Nanobody substitutions at the surface of a Nevskia glutaredoxin

The nanobody covers a patch of helices, loops and a short stretch of strand on a glutaredoxin family protein from Nevskia sp., where exposed hydrophobic side chains lie among charged ones. All structures and outcomes here are computed from predictions of the interface, not measured.

Target sequence: MADTSALTLLSREGCGLCEEFHEAFAAACPDLLPRLTVADVDSRAGWAGRWGKVIPVLIDDHGTLLCETFFDEHRLRAALADGAGR

Starting nanobody: QVQLQESGGGLVQAGGSLRLSCAASGTTFSIRAAGWYRQAPGKERELVAGINSADITVYADSVKSRFTISRDNAKNTVYLQMNSLKPEDTAVYYCAANFEGSGSDLYWGQGTQVTVSS

Numbering runs sequentially along each chain, with no antibody scheme. Each mutant alters the best nanobody so far, called the parent sequence, in its binding loops (CDR1, CDR2 and CDR3).

1. What does Ser104→Lys do in CDR3? Result: The mutant is a far poorer predicted binder. Ser104 rests against target Cys15, and its backbone hydrogen-bonds to that of target Gly16. With lysine, no reliable complex is predicted, perhaps because a long, charged side chain fits badly so near the target's backbone.

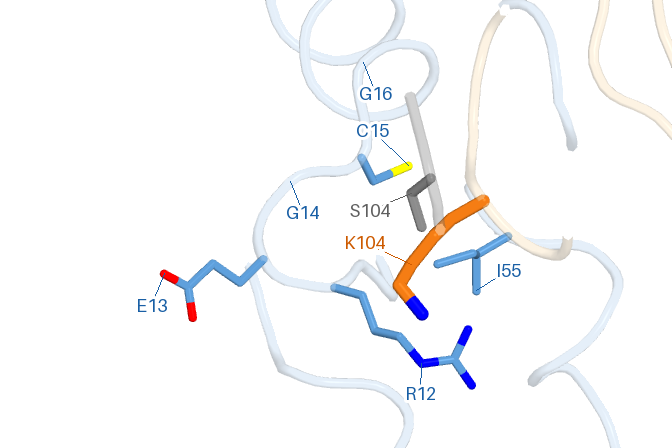
Ser104→Lys beside target Cys15 and Gly16, with the old side chain gray, the new one orange and target residues blue. Only one of the repeated predictions is pictured each time, with dashes for its possible hydrogen bonds; the discussion ignores those that don't recur across predictions.

2. How do Gly50→Met and Ile56→Arg fare in CDR2? Result: They underperform badly in silico. Gly50 grazes target Phe70 and Ile56 lies against target Glu68, but the mutant cannot be placed with confidence. Arginine could in principle pair with the glutamate, while methionine may crowd the ring; their effects are not separated.

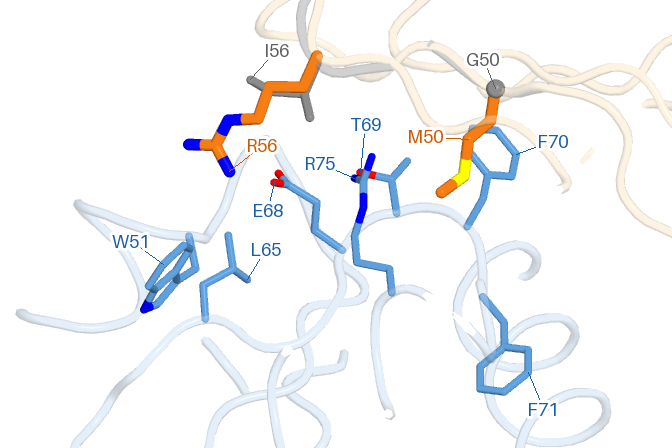
Gly50→Met and Ile56→Arg, overlaid on the parent's pose, near target Glu68 and Phe70.

3. What about Gly50→Ala and Ile56→Leu at the same positions? Result: This pair is expected to hurt greatly. Although it only adds a methyl group near target Phe70 and moves a branch near target Glu68, the binding mode becomes uncertain. At least one site appears sensitive to shape.

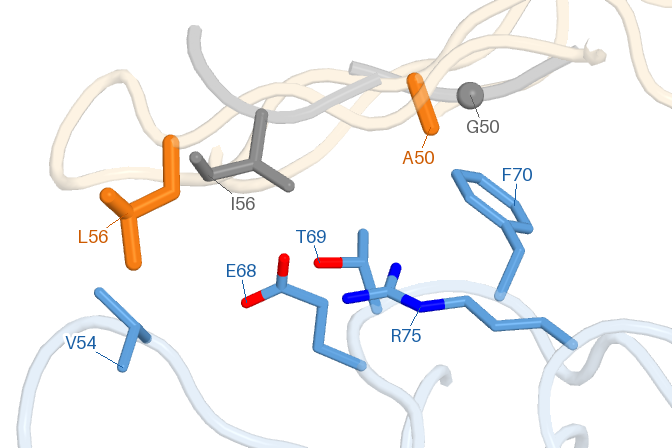
Gly50→Ala and Ile56→Leu with target Glu68, Thr69 and Phe70.

4. What follows from Tyr59→Glu in CDR2 and Leu106→Lys in CDR3? Result: The mutant is much less likely to bind, by the model. Tyr59 has no steady partner, whereas Leu106 covers target Gly16 and Leu17. No dependable pose emerges; losing that nonpolar cover is one possible cause, but Glu59 could also be responsible.

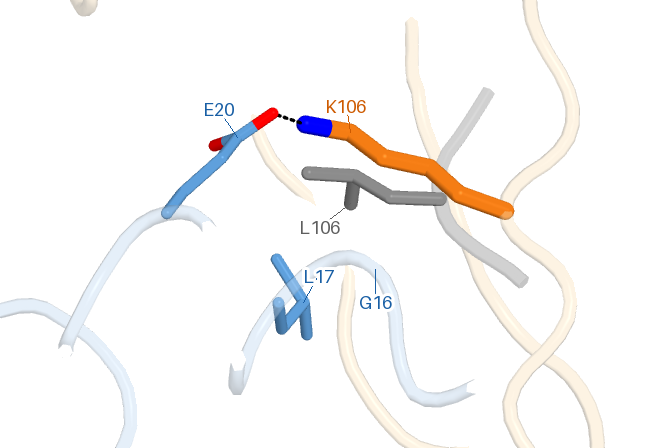
Leu106→Lys with target Gly16, Leu17 and Glu20.

5. What does Gly101→Glu do in CDR3? Result: It gives a better predicted binder, which becomes the parent sequence. Neither residue touches the target consistently, so the contacts do not explain the gain.

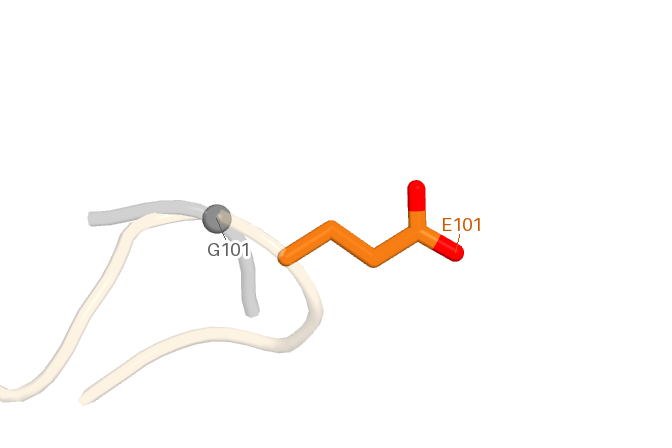
Gly101→Glu, with no target residue close enough to draw.

6. How do Ile56→Pro in CDR2 and Ser104→Ala in CDR3 fare? Result: They underperform in silico. Proline gives up isoleucine's light touch on target Glu68 and Arg75, while alanine still meets target Cys15 and makes a backbone hydrogen bond to Gly16. Binder Arg32 shifts from target Lys53 to Val54 and Ile55, and binder Tyr37 meets target Glu20. Proline may strain CDR2, but the contacts leave the cause open.

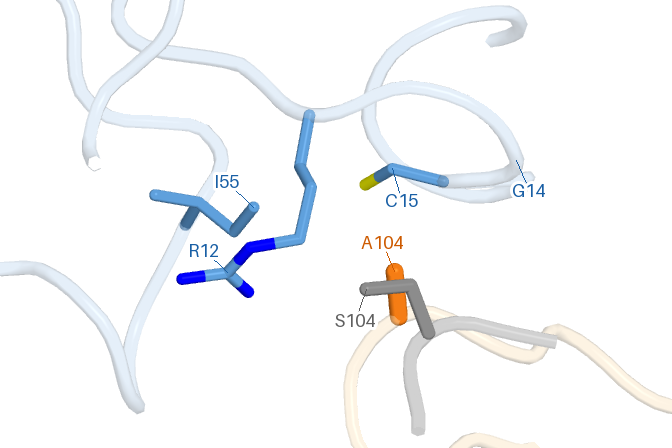
Ser104→Ala with target Arg12, Gly14 and Cys15.

7. What comes of Ala33→Thr in CDR1 and Ser53→Asp in CDR2? Result: The mutant is a poorer predicted binder. Threonine keeps alanine's contact with target Phe70 and reaches Leu17, while binder position 53 remains without a steady partner. Binder Ser102 gains a hydrogen bond to target Ile55's backbone, but binder Arg32 and Asp61 lose their respective contacts with target Lys53 and His74. The extra bulk may nudge the interface out of alignment.

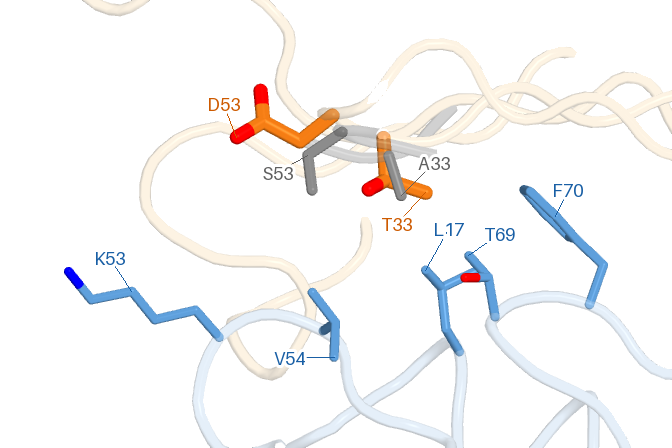
Ala33→Thr and Ser53→Asp with target Leu17, Lys53 and Phe70.

8. What do Ser30→Arg and Ala33→Leu do in CDR1? Result: They are expected to hurt severely. Ser30 makes no lasting contact, and Ala33 sits against target Phe70. The mutant finds no convincing pose, plausibly because leucine overfills alanine's space, although arginine may contribute.

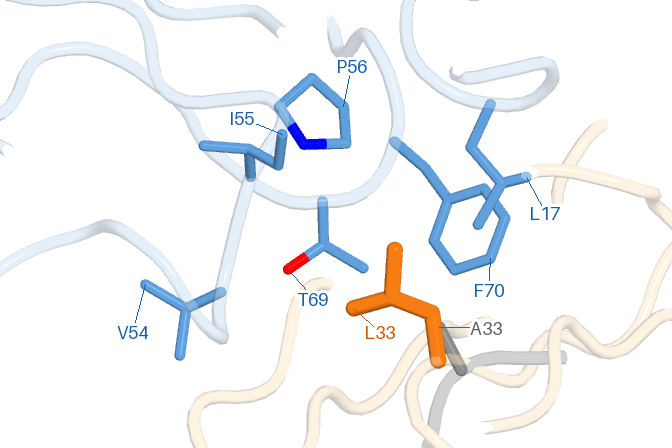
Ala33→Leu with target Leu17, Thr69 and Phe70.

9. How about Val58→Asn in CDR2 and Leu106→Val in CDR3? Result: By the model, binding is far less likely. Val58 lies against target Phe70 and Asp72, and Leu106 against target Gly16 and Leu17. Making one polar and the other shorter may weaken both patches, which would account for the lack of a trustworthy pose.

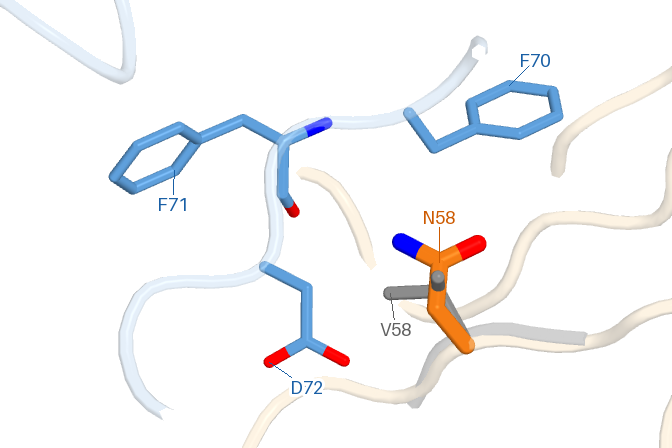
Val58→Asn, overlaid on the parent's pose, near target Phe70, Phe71 and Asp72.

10. What follows from Gly103→Thr and Ser104→Val in CDR3? Result: The mutant is a far better predicted binder and becomes the parent sequence. Where glycine has no steady partner, Thr103 hydrogen-bonds to target Arg12 and nestles against Lys53 and Ile55. Val104 keeps the contact with target Cys15, adds Arg12 and Gly14, and bonds backbone to backbone with Gly16. These compact, branched side chains seem to fill unused space along the target's loops, though neither can be credited alone.

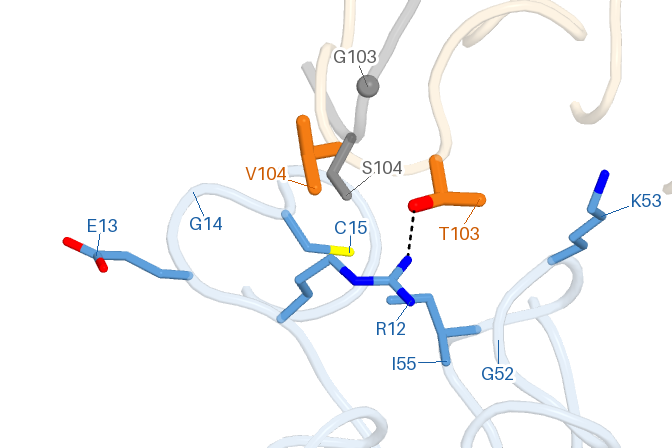
Gly103→Thr and Ser104→Val with target Arg12, Gly14, Cys15, Lys53 and Ile55.

11. How do Ala33→Phe in CDR1 and Val58→Met in CDR2 fare? Result: They underperform by a wide margin in silico. Both original residues touch target Phe70, and with the larger pair the complex is no longer predicted reliably. Crowding around that ring is a reasonable guess.

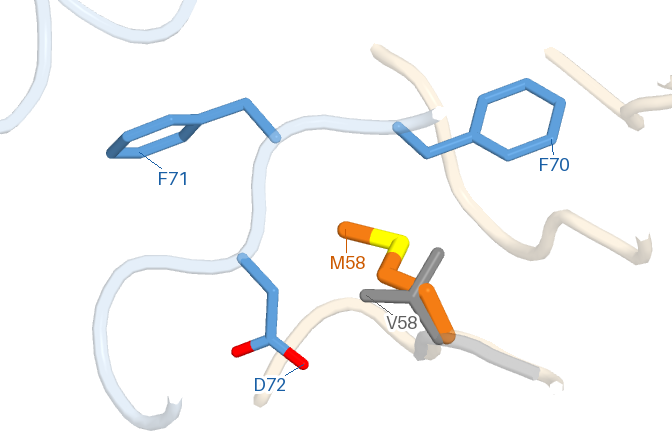
Val58→Met, overlaid on the parent's pose, near target Phe70 and Asp72.

12. What comes of Gly50→Trp in CDR2 and Val104→Thr in CDR3? Result: This is a much poorer predicted binder, with no settled pose. Tryptophan puts a large ring where glycine just reaches target Phe70. Threonine keeps valine's shape but brings a hydroxyl to the site by target Arg12, Gly14 and Cys15. Tryptophan seems the likelier cause, though it is not tested alone.

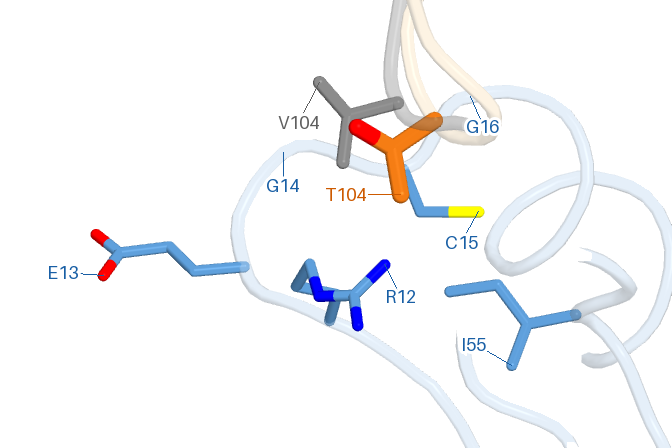
Val104→Thr, overlaid on the parent's pose, near target Arg12, Gly14 and Cys15.

13. What does Ala33→Val do in CDR1? Result: It is expected to hurt greatly. Valine touches target Leu17 and Thr69 as well as Phe70, and binder Tyr37 and Thr57 gain hydrogen bonds. However, binder Thr103 loses its hold on target Arg12 and Ile55, and binder Arg45 its salt bridge to target Glu20. Bulk here apparently disturbs contacts elsewhere, which fits the threonine, leucine and phenylalanine mutants too.

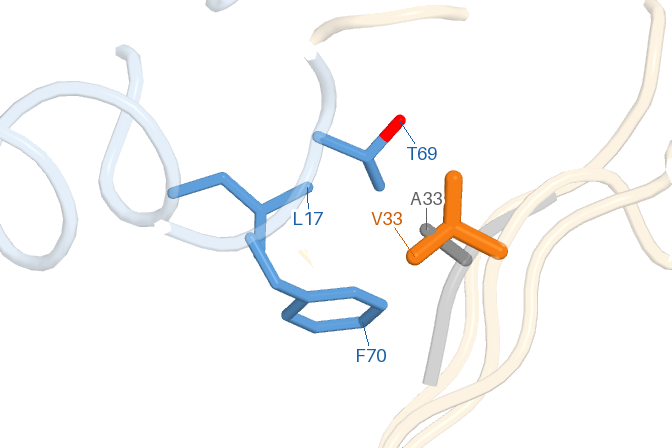
Ala33→Val with target Leu17, Thr69 and Phe70.

14. What about Ile56→Leu alone in CDR2? Result: It performs about the same in silico, and isoleucine stays. Leucine sits more fully against target Glu68 and Arg75, and binder Tyr37 meets target Glu20, without evident benefit. This points to Gly50→Ala as the problem in mutant 3, although the parent sequence has since changed.

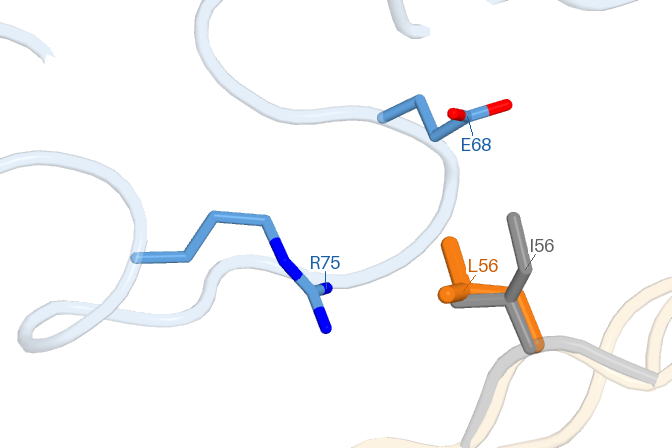
Ile56→Leu with target Glu68 and Arg75.

15. How do Arg32→Lys in CDR1 and Ile51→Asn in CDR2 fare? Result: The mutant is less likely to bind, by the model. Arginine hydrogen-bonds to the backbone of target Lys53 and Ile55, whereas lysine reaches only Lys53. Binder position 51 skims target Phe70 either way, and binder Ile56 settles against target Glu68. The loss may reflect lysine's narrower tip, or poorer support of CDR2 by asparagine.

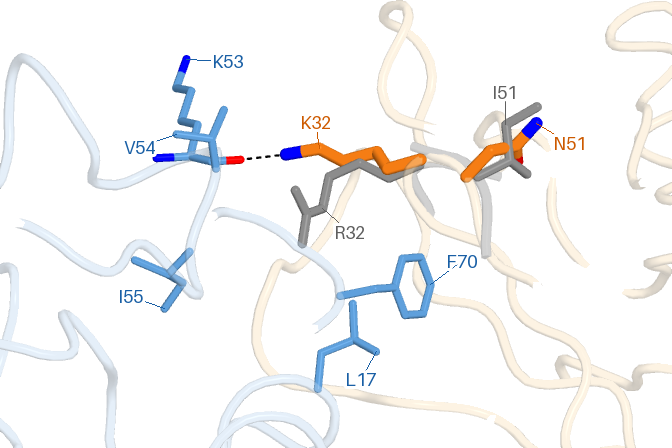
Arg32→Lys and Ile51→Asn with target Lys53, Ile55 and Phe70.

16. What do Asn98→Ser and Leu106→Arg do in CDR3? Result: The mutant outperforms the parent sequence in silico and replaces it. Binder position 98 only brushes target Leu17, before and after. Arg106 gives up target Gly16, keeps Leu17 and forms a salt bridge with Glu20, taking over from binder Arg45. Binder Tyr37 also hydrogen-bonds to that glutamate, while binder Arg32 and Asp61 lose bonds to target Lys53 and His74. Arginine's nonpolar stem and charged tip plausibly suit this helix, though serine may share the credit.

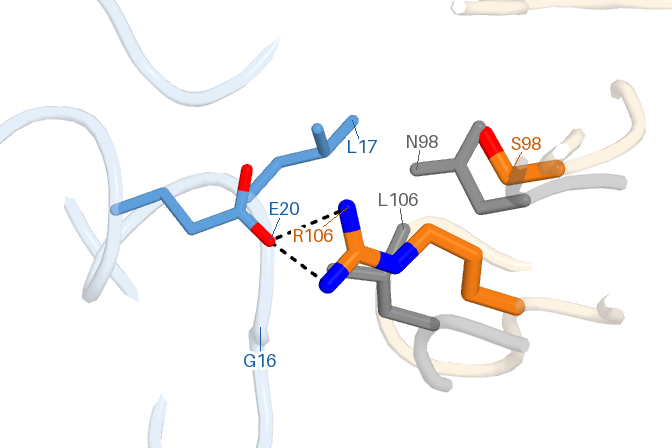
Asn98→Ser and Leu106→Arg with target Gly16, Leu17 and Glu20.

17. What follows from Ile56→Phe in CDR2 and Ser98→Trp in CDR3? Result: The mutant is a far poorer predicted binder. Phe56 keeps target Glu68 and adds Arg75, and Trp98 presses on target Leu17 and Phe70, but binder Arg106 loses Leu17. Tryptophan may displace the arginine, although either ring could be at fault.

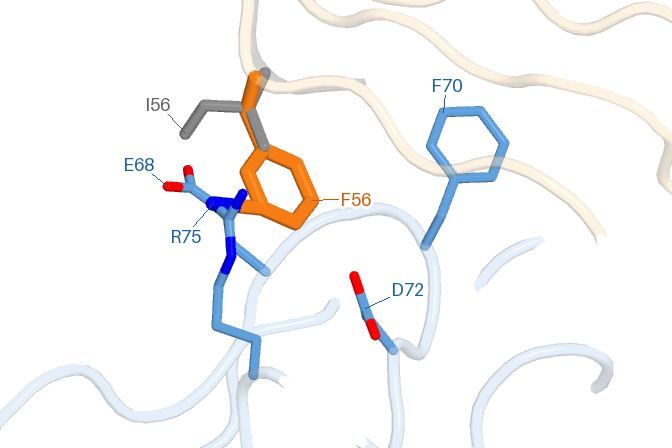
Ile56→Phe with target Glu68, Phe70 and Arg75.

The best design is mutant 16, a far better predicted binder than the start. It carries Asn98→Ser, Gly101→Glu, Gly103→Thr, Ser104→Val and Leu106→Arg.

Final nanobody: QVQLQESGGGLVQAGGSLRLSCAASGTTFSIRAAGWYRQAPGKERELVAGINSADITVYADSVKSRFTISRDNAKNTVYLQMNSLKPEDTAVYYCAASFEESTVDRYWGQGTQVTVSS

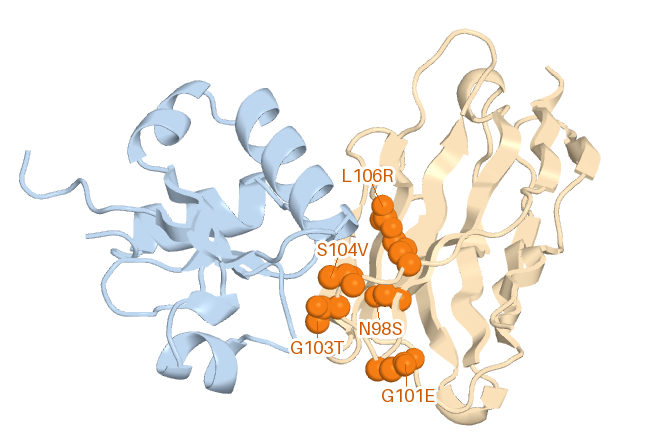
The final complex, with the target pale blue, the binder pale orange and side chains that differ from the start as orange spheres.

The predictions favor a close fit around target Phe70, made by binder Ala33, Leu47 and Val58 with Gly50 alongside. Nearby, binder Asn52 hydrogen-bonds to target Thr69, and position 56 accepts isoleucine or leucine against target Glu68. The target loops bearing Arg12 and Ile55 suit compact, branched Thr103 and Val104 on the binder, with its Arg32 bonding to the backbone. The target helix bearing Leu17 and Glu20 suits binder Arg106 and Tyr37, which combine nonpolar surface with polar tips. Binder Glu101 is favored for reasons the contacts do not reveal.

The predictions argue against enlarging binder position 33, and probably 50, and against lysine at 104. Paired substitutions also cast doubt on replacing binder Arg32 or Val58, on proline at 56, and on aromatic rings at 56 or 98. Added contact at one site appears worthwhile only if the rest of the interface still fits.